# Editing an antibody against a response regulator receiver protein

The starting design is an antibody Fv that sits against a mostly helical patch of a response regulator receiver protein from Desulfonatronovibrionaceae. Every structure and effect on binding described here comes from computation, not experiment.

Target: MARVLIVEDSVFQRTILKRIVQQSGHEAVEAASGREGLRKIDELQPDLILLDLLMPDINGFQVLQVLESKHVKTPVVVVTADVQETTRQKCQEHGVVELVNKPVNDEKMFEVLNNHLGSR

Starting design: VH: EVQLVQSGAEVKKPGASVKVSCKASGYTITDYPYHWVRQAPGQGLEWIGGIVPESGDTYYRRKFQGRVTMTADTSTSTVYMELSSLRSEDTAVYYCARTLSKGKYLYDPIAYWGQGTLVTVSS VL: DVQVTQSPSSLSASVGDRVTITCRSSQSIRSSSLLYHLSWYLHKPGKAPQLLIYDAILLQSGVPDRFSGSGSGTDFTLTISSLQPEDFATYYCLQQQPGSSTFGQGTKVEIK

Predicted complex (target, then binder):
């Protein structure tokens, strides 16, 4: 019953995440770039954002920078291939609620969605 | 690599027209909007207008409306600006530029610029 | 029509100085938007303009981090934290709307 925005430039990765979000009973909205993602956050007011860090134009850290400067409270889950500890620390400093490593595991992702959308 | 290469300098008489070309390479021109900007001697940068090649939609600053035409030729990867009824105050360096991000929004940031084309209007 | 005014029109500074340039638009840039359609450019004679900052706060790839942007609504600022010899140039802000774009009049930064 929640709206989940997927910000990811890979068609393959977006398709995987979209399927998982829909199987969890939520509405999936897609953005293929950081800029499109920011427009859709403004227009659609999603309940959760799944965000890739490694994107070519507005990258994921720049998305987080904009959200922080505008005081957007929407929870962000980072989904990334970057496994460095400095990346985890930087995400925490930007208020990212969870970091999920690629490749995406369905069971892990169901748990993450439940924890941040329907957990009461 | 993004590259915008403009046509060479032009000398024109008052009342004539000039058509400046801007050839893009390294990407598909219908994926991005384009802008034209000029700078007259001793003046600042002035936006002339823009084009969205995918749709052919054009947008012109009011003072140029009726004198400027912007077109795109996807087969040659080239955008054009034609300015008619030239006057001495149209003497300037003319730049083409492309937006930073793929999309259809003319208001996306302008990031990549051609080298400029000097147009001199003198009698 | 949107009017865009930069301040100052010119300034003199030394290498190492902190430089601040402001840009004010006559209309609020869509205040509910997450993106401010305001950019900062460096321009030297004989060269094409160079994008420094886009969407008011985002640093363009390859631009040194001594450049930063801030502001909201109608008031925006470009800051150079420690001026370098290559930074002597004219700076422009650009405010963009769906069907038009407006440059500020420019700020010339000269060596003292």
């Amino acid at each position: 019953m929640a709206r989940v925005l997927i910000v990811e430039d890979s068609v393959f990765q977006r398709t995987i995440l979209k399927r998982i979000v829909q199987q969890s009973g939520h509405e999936a909205v897609e953005a293929a770039s950081g800029r499109e993602g920011l427009r859709k956050i403004d227009e659609l007011q999603p309940d959760l954002i799944l965000l890739d860090l490694l994107m070519p134009d507005i990258n994921g850290f720049q998305v987080l920078q904009v959200l922080e400067s505008k005081h957007v409270k929407t929870p962000v889950v980072v989904v990334t291939a970057d496994v460095q500890e400095t990346t985890r620390q930087k995400c925490q400093e930007h208020g990212v609620v969870e970091l999920v490593n690629k490749p995406v595991n369905d069971e892990k992702m169901f748990e993450v969605l439940n924890n941040h959308l329907g957990s009461r | 690599e993004v590259q915008l290469v403009q046509s060479g300098a032009e000398v024109k008489k008052p009342g004539a027209s000039v058509k400046v070309s801007c050839k893009a390479s390294g990407y598909t021109i219908t994926d991005y909007p384009y802008h034209w900007v000029r700078q007259a001697p001793g003046q600042g940068l002035e936006w002339i207008g823009g084009i969205v090649p995918e749709s052919g939609d054009t947008y012109y600053r009011r003072k140029f409306q009726g004198r400027v035409t912007m077109t795109a030729d996807t087969s040659t990867s080239t955008v054009y600006m034609e300015l008619s009824s030239l006057r001495s105050e149209d003497t300037a360096v003319y730049y083409c530029a492309r937006t930073l991000s793929k999309g259809k929004y003319l208001y996306d940031p302008i990031a990549y610029w051609g080298q400029g084309t000097l147009v001199t209007v003198s009698s | 029509d949107v009017q865009v005014t930069q301040s100052p029109s010119s300034l003199s500074a030394s290498v190492g100085d902190r430089v601040t340039i402001t840009c004010r638009s006559s209309q609020s840039i869509r205040s509910s938007s997450l993106l401010y359609h305001l950019s900062w450019y460096l321009h030297k004679p004989g060269k094409a303009p160079q994008l420094l900052i886009y969407d008011a706060i985002l640093l363009q790839s390859g631009v040194p981090d001594r450049f930063s942007g801030s502001g909201s609504g109608t008031d925006f600022t470009l800051t150079i934290s420690s001026l370098q010899p290559e930074d002597f140039a004219t700076y422009y802000c650009l405010q963009q709307q769906p069907g038009s774009s407006t440059f500020g009049q420019g700020t010339k930064v000269e060596i003292k």

Numbering is sequential along each chain. Binder residues carry VH or VL, and all others belong to the target.

In CDR-H3, VH S101 hydrogen-bonds to R35 and VH P109 rests against it, while VH Y105 leans on R39 and VH D108 forms a salt bridge with that arginine. In CDR-L1, VL L34 nestles among L38, I41, D42 and K70, and VL L35 touches R35 and L38. In CDR-L2, VL D55 pairs with R35, and VL I57 and VL L58 together cover I58, Q62, Q65 and V66. This design is the first running best.

## 1. VH Y105D + VH P109S + VL D55L

Q: What happens when two CDR-H3 residues become more polar and a CDR-L2 acid becomes leucine?

A: Computed binding falls sharply, and the mutant has no reliable pose. The old side chains all met target arginines: VH Y105 at R39, VH P109 and VL D55 at R35. Leucine cannot keep the salt bridge to R35, a plausible cause, although the edits cannot be separated.

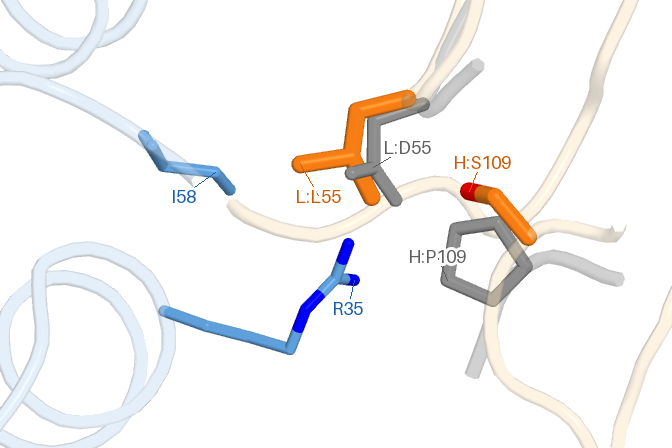
VL D55L and VH P109S near target R35 and I58, with old side chains gray, new ones orange and target residues blue. Here and below, any dashes link polar atoms that lie close in one sampled model; the text counts only contacts that most of the models share.

## 2. VH S101Y + VL S33K + VL L34Y

Q: How do larger side chains fare in CDR-H3 and CDR-L1?

A: They bring a large predicted loss. Previously, VH S101 hydrogen-bonded to R35, the VL S33 backbone bonded to K70, and VL L34 lay against L38 and I41. Crowding is possible, but the mutant's placement is too uncertain to show it.

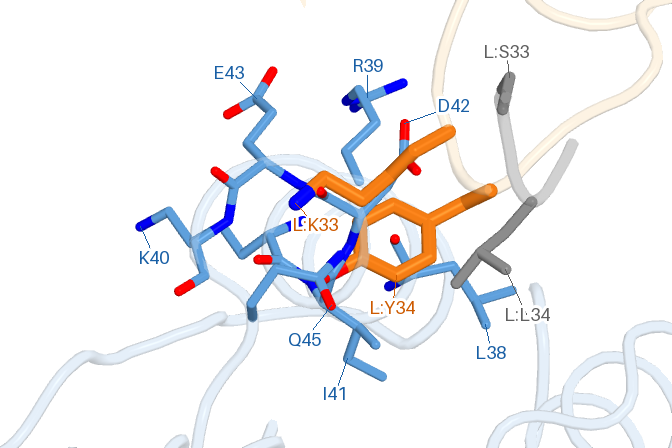
VL L34Y and VL S33K, laid onto the earlier pose, near target L38, R39, I41 and D42.

## 3. VL L34V

Q: What does shortening this CDR-L1 leucine to valine do?

A: Computed binding goes far down, with no dependable pose. Valine is still hydrophobic, but it branches nearer the backbone and probably cannot span L38, I41, D42 and K70 as leucine does.

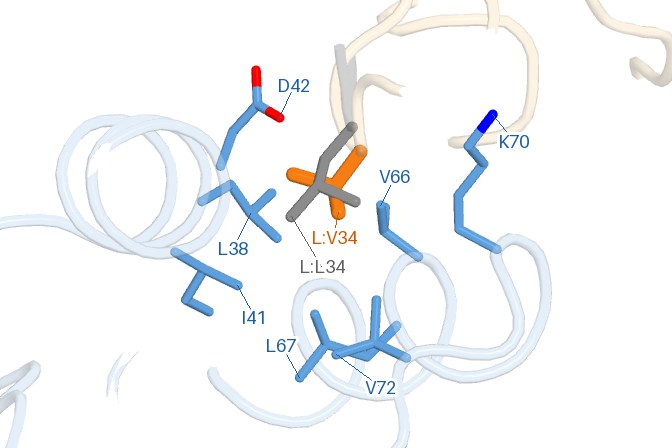
VL L34V among target L38, I41, D42 and K70.

## 4. VL L34Q

Q: And glutamine at the same position?

A: The predicted loss is again large, and the pose unresolved. Glutamine has the reach, but would bring a polar amide to L38 and I41. Together with valine, it suggests that both shape and hydrophobicity matter here.

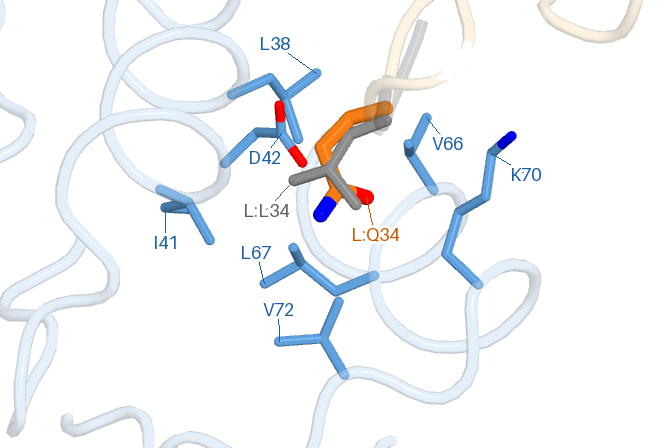
VL L34Q among target L38, I41, D42 and K70.

## 5. VL D55E

Q: What follows from lengthening this CDR-L2 acid by one carbon?

A: Computed binding goes up. The salt bridge to R35 remains, and VL Y36 gains a hydrogen bond to S69. Glutamate's extra reach may let the light chain settle more comfortably while keeping the charge pair. This mutant becomes the running best.

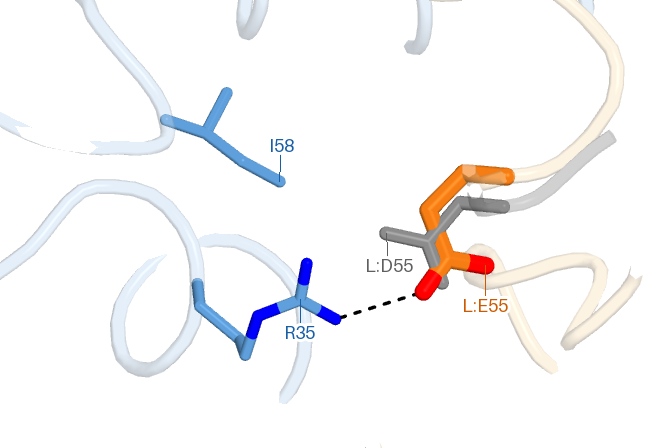
VL D55E beside target R35 and I58.

## 6. VH S101H

Q: How does histidine compare with serine in CDR-H3?

A: It causes a steep predicted loss. In the running best, the serine hydrogen-bonds to R35 and D57. A rigid ring may not fit where the small hydroxyl sits, though the mutant yields no trustworthy pose to inspect.

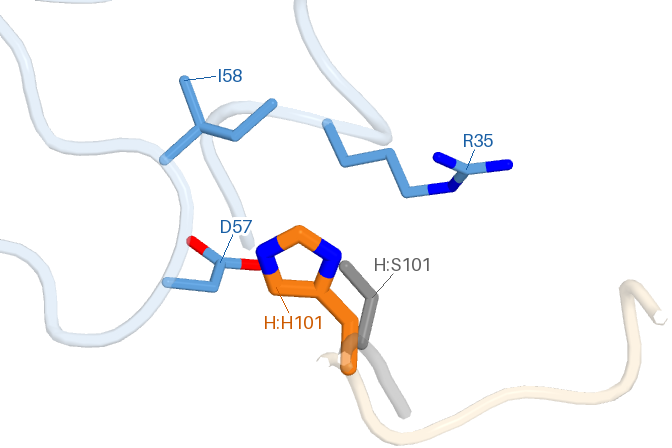
VH S101H beside target R35, D57 and I58.

## 7. VH K102E + VH D108Y + VL Y36D

Q: What comes of rearranging charges across CDR-H3 and CDR-L1?

A: The result is a predicted gain, and all three edits carry forward. VL D36 forms a salt bridge with K70, replacing the tyrosine's packing there and its hydrogen bond to S69. VH Y108 still lies against R35 but gives up the aspartate's salt bridges to R35 and R39. VH position 102 has no lasting contact before or after.

Elsewhere, VL L35 gains I58 and V66, VL S33 loses its backbone bond to K70, and framework VL Y54 stops packing against I58. The new charge pair and hydrophobic contacts plausibly outweigh what is lost.

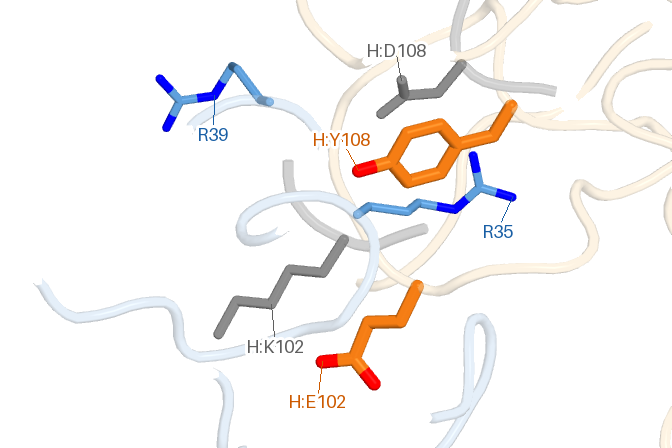
VH D108Y and VH K102E with target R35 and R39.

## 8. VL S31T + VL S33A + VL L58I

Q: Do conservative edits in CDR-L1 and CDR-L2 make a difference?

A: Computed binding goes down. VL position 31 stays without a stable contact, and VL A33 only grazes D42 and K70, whereas serine rested on R39. The new isoleucine keeps target I58 and Q62 but loses Q65 and V66, suggesting that leucine's branching better suits this helix.

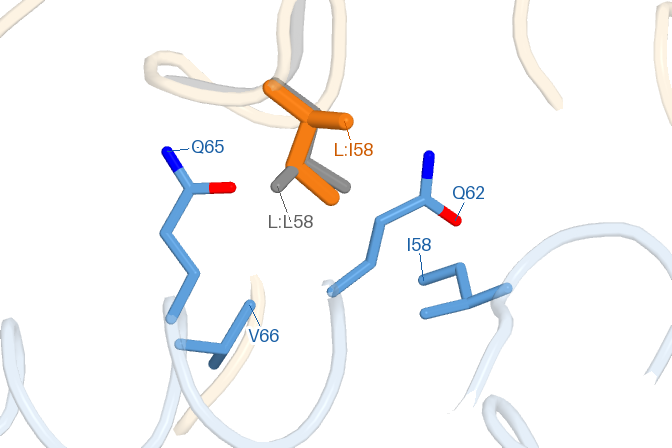
VL L58I against target I58, Q62, Q65 and V66.

## 9. VH S101N + VL L58F + VL L59F

Q: What about an amide in CDR-H3 and two aromatic rings in CDR-L2?

A: This is a predicted loss. VH N101 keeps the hydrogen bonds to R35 and D57, adding packing against R35 and a bond to the D57 backbone. VL F58 retains leucine's partners, while VL F59 loses a faint touch on Q62.

The cost may lie with the neighbours: VL L35 and VL I57 both leave V66, and the VL I57 backbone releases Q65. Extra contacts at one position need not improve the whole.

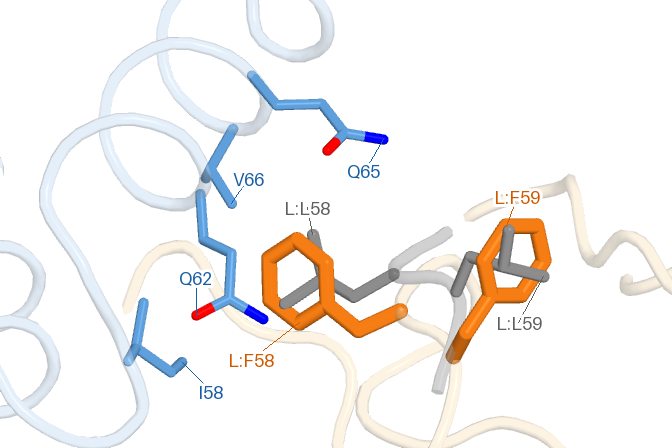
VL L58F and VL L59F near target I58, Q62, Q65 and V66.

## 10. VH K104P + VH Y107E + VL R30P

Q: What happens when two basic loop residues become proline and a tyrosine becomes glutamate?

A: Computed binding rises, making this the running best. None of these positions holds a steady contact before or after, so direct contacts do not explain it. The VL S33 backbone does gain a hydrogen bond to D42. Prolines may restrain the loops, and a more negative binder may suit R35, R39 and K70.

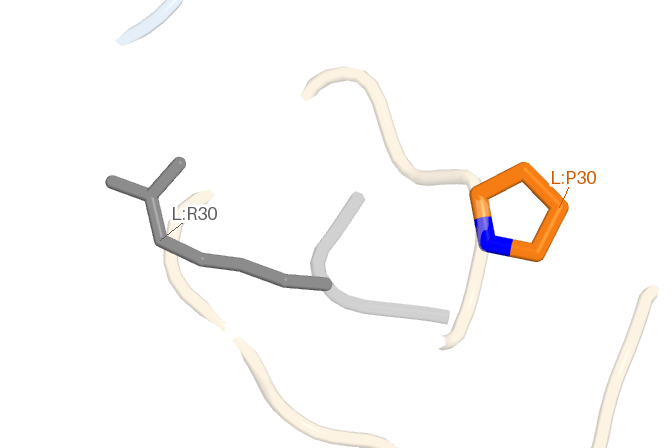
VL R30P, with the old binder laid onto the new pose and no target residue near enough to draw.

## 11. VH Y108R + VL S32Q + VL L34W

Q: How does an arginine in CDR-H3 combine with bulkier CDR-L1 residues?

A: Computed binding drops a long way. VH R108 still touches R35 but sets like charges together. VL Q32, like the serine, only skims the target. VL W34 reaches L67 and V72 but abandons L38, while VL L35 and VL L58 lose V66 and VL S33 loses its bond to D42. Repulsion and displaced packing may both contribute.

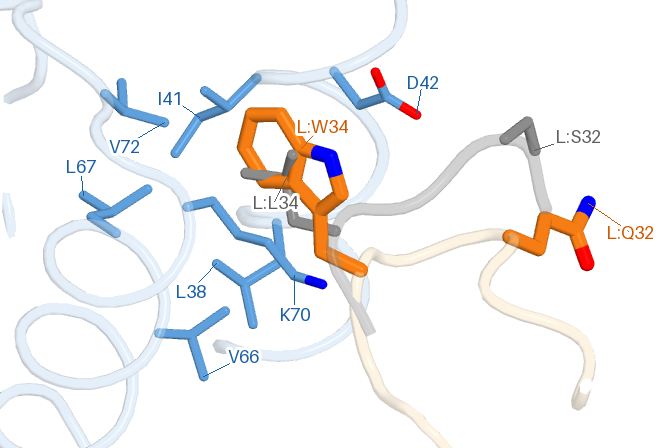
VL L34W and VL S32Q near target L38, D42, L67 and V72.

## 12. VH P109V + VL S32M + VL E55K

Q: What does a charge reversal in CDR-L2 do alongside two hydrophobic replacements?

A: A large predicted loss follows, with no convincing pose. VH P109 and VL S32 made only glancing contacts, whereas VL E55 paired with R35. Lysine facing that arginine is the likeliest cause, though it is not tested alone.

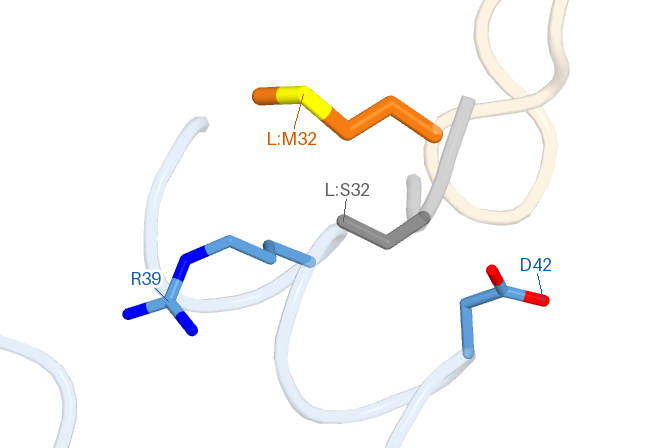
VL S32M, laid onto the earlier pose, near target R39 and D42.

## 13. VL D36K

Q: What about reversing one charge in CDR-L1?

A: Computed binding plunges. The salt bridge to K70 gives way to neighbouring positive charges. VL L35 loses I58 and V66, and VL S33 loses its bond to D42. New backbone bonds, from VL S31 to K70 and VL L34 to D42, do not compensate. This single edit supports the value of an acid facing K70.

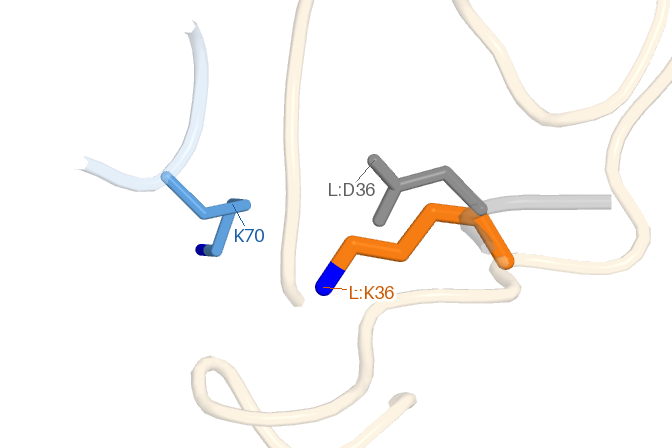
VL D36K beside target K70.

## 14. VH P109Y + VL L35Y + VL I57L

Q: How do two new tyrosines and a change of branching in CDR-L2 fare?

A: The predicted loss is large. VH Y109 merely brushes R35, as proline did. VL Y35 keeps L38 but loses I58 and V66, and VL L57 keeps Q65 but also loses V66. Poorer coverage of this hydrophobic patch is the probable explanation.

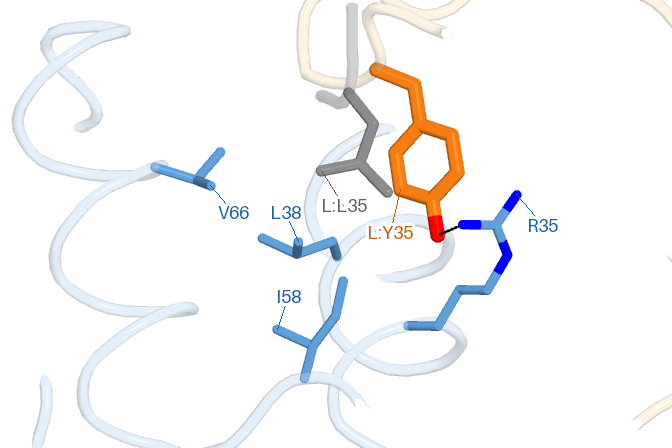
VL L35Y near target R35, L38, I58 and V66.

## 15. VH S101L + VL L34W + VL L59S

Q: What does the CDR-L1 tryptophan do with different companions?

A: Computed binding again falls heavily. VH L101 rests on R35 and D57 but cannot supply serine's hydrogen bond, and VL S59 loses a marginal contact with Q62. As in mutant 11, VL W34 trades L38 for L67 and V72, VL L58 loses V66, and VL S33 loses its bond to D42. The repetition suggests that tryptophan shifts the light chain, without isolating its effect.

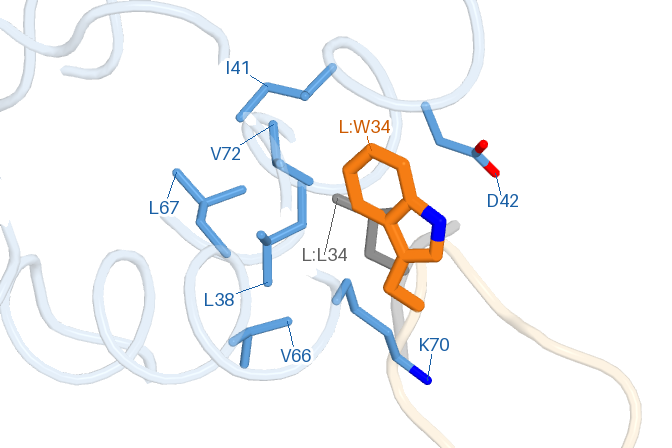
VL L34W among target L38, I41, L67, K70 and V72.

## What this target wants from a binder

The overall best is mutant 10, a large predicted gain over the start. It carries VH K102E + VH K104P + VH Y107E + VH D108Y + VL R30P + VL Y36D + VL D55E.

Final design: VH: EVQLVQSGAEVKKPGASVKVSCKASGYTITDYPYHWVRQAPGQGLEWIGGIVPESGDTYYRRKFQGRVTMTADTSTSTVYMELSSLRSEDTAVYYCARTLSEGPYLEYPIAYWGQGTLVTVSS VL: DVQVTQSPSSLSASVGDRVTITCRSSQSIPSSSLLDHLSWYLHKPGKAPQLLIYEAILLQSGVPDRFSGSGSGTDFTLTISSLQPEDFATYYCLQQQPGSSTFGQGTKVEIK

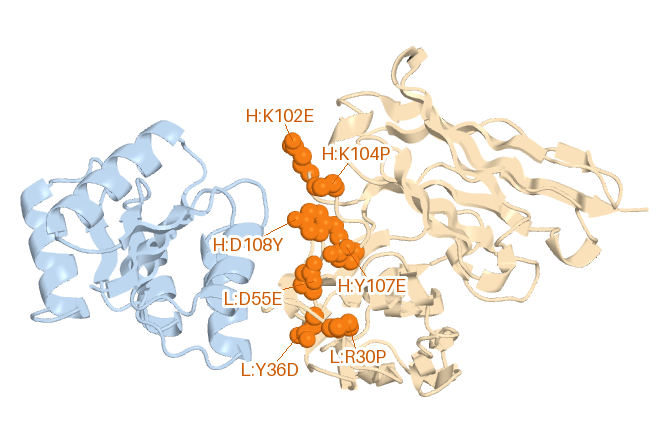
The final complex, with the target pale blue, the binder pale orange and side chains that differ from the start as orange spheres.

The predictions favor a closely fitted aliphatic core on the light chain: VL L34 against L38 and I41, VL L35 across L38, I58 and V66, and VL I57 and VL L58 over Q65 and V66. Around it, they favor acids facing the target's bases, with VL E55 at R35 and VL D36 at K70. VH Y108 lies against R35, and hydrogen bonds join the small VH S101 to D57, VL Y54 to Q62, and the VL S33 backbone to D42.

They disfavor positive charges near R35 or K70, a shorter or polar residue at VL position 34, bulk at VH position 101, and combinations that put rings into the aliphatic core or loosen its hold on V66.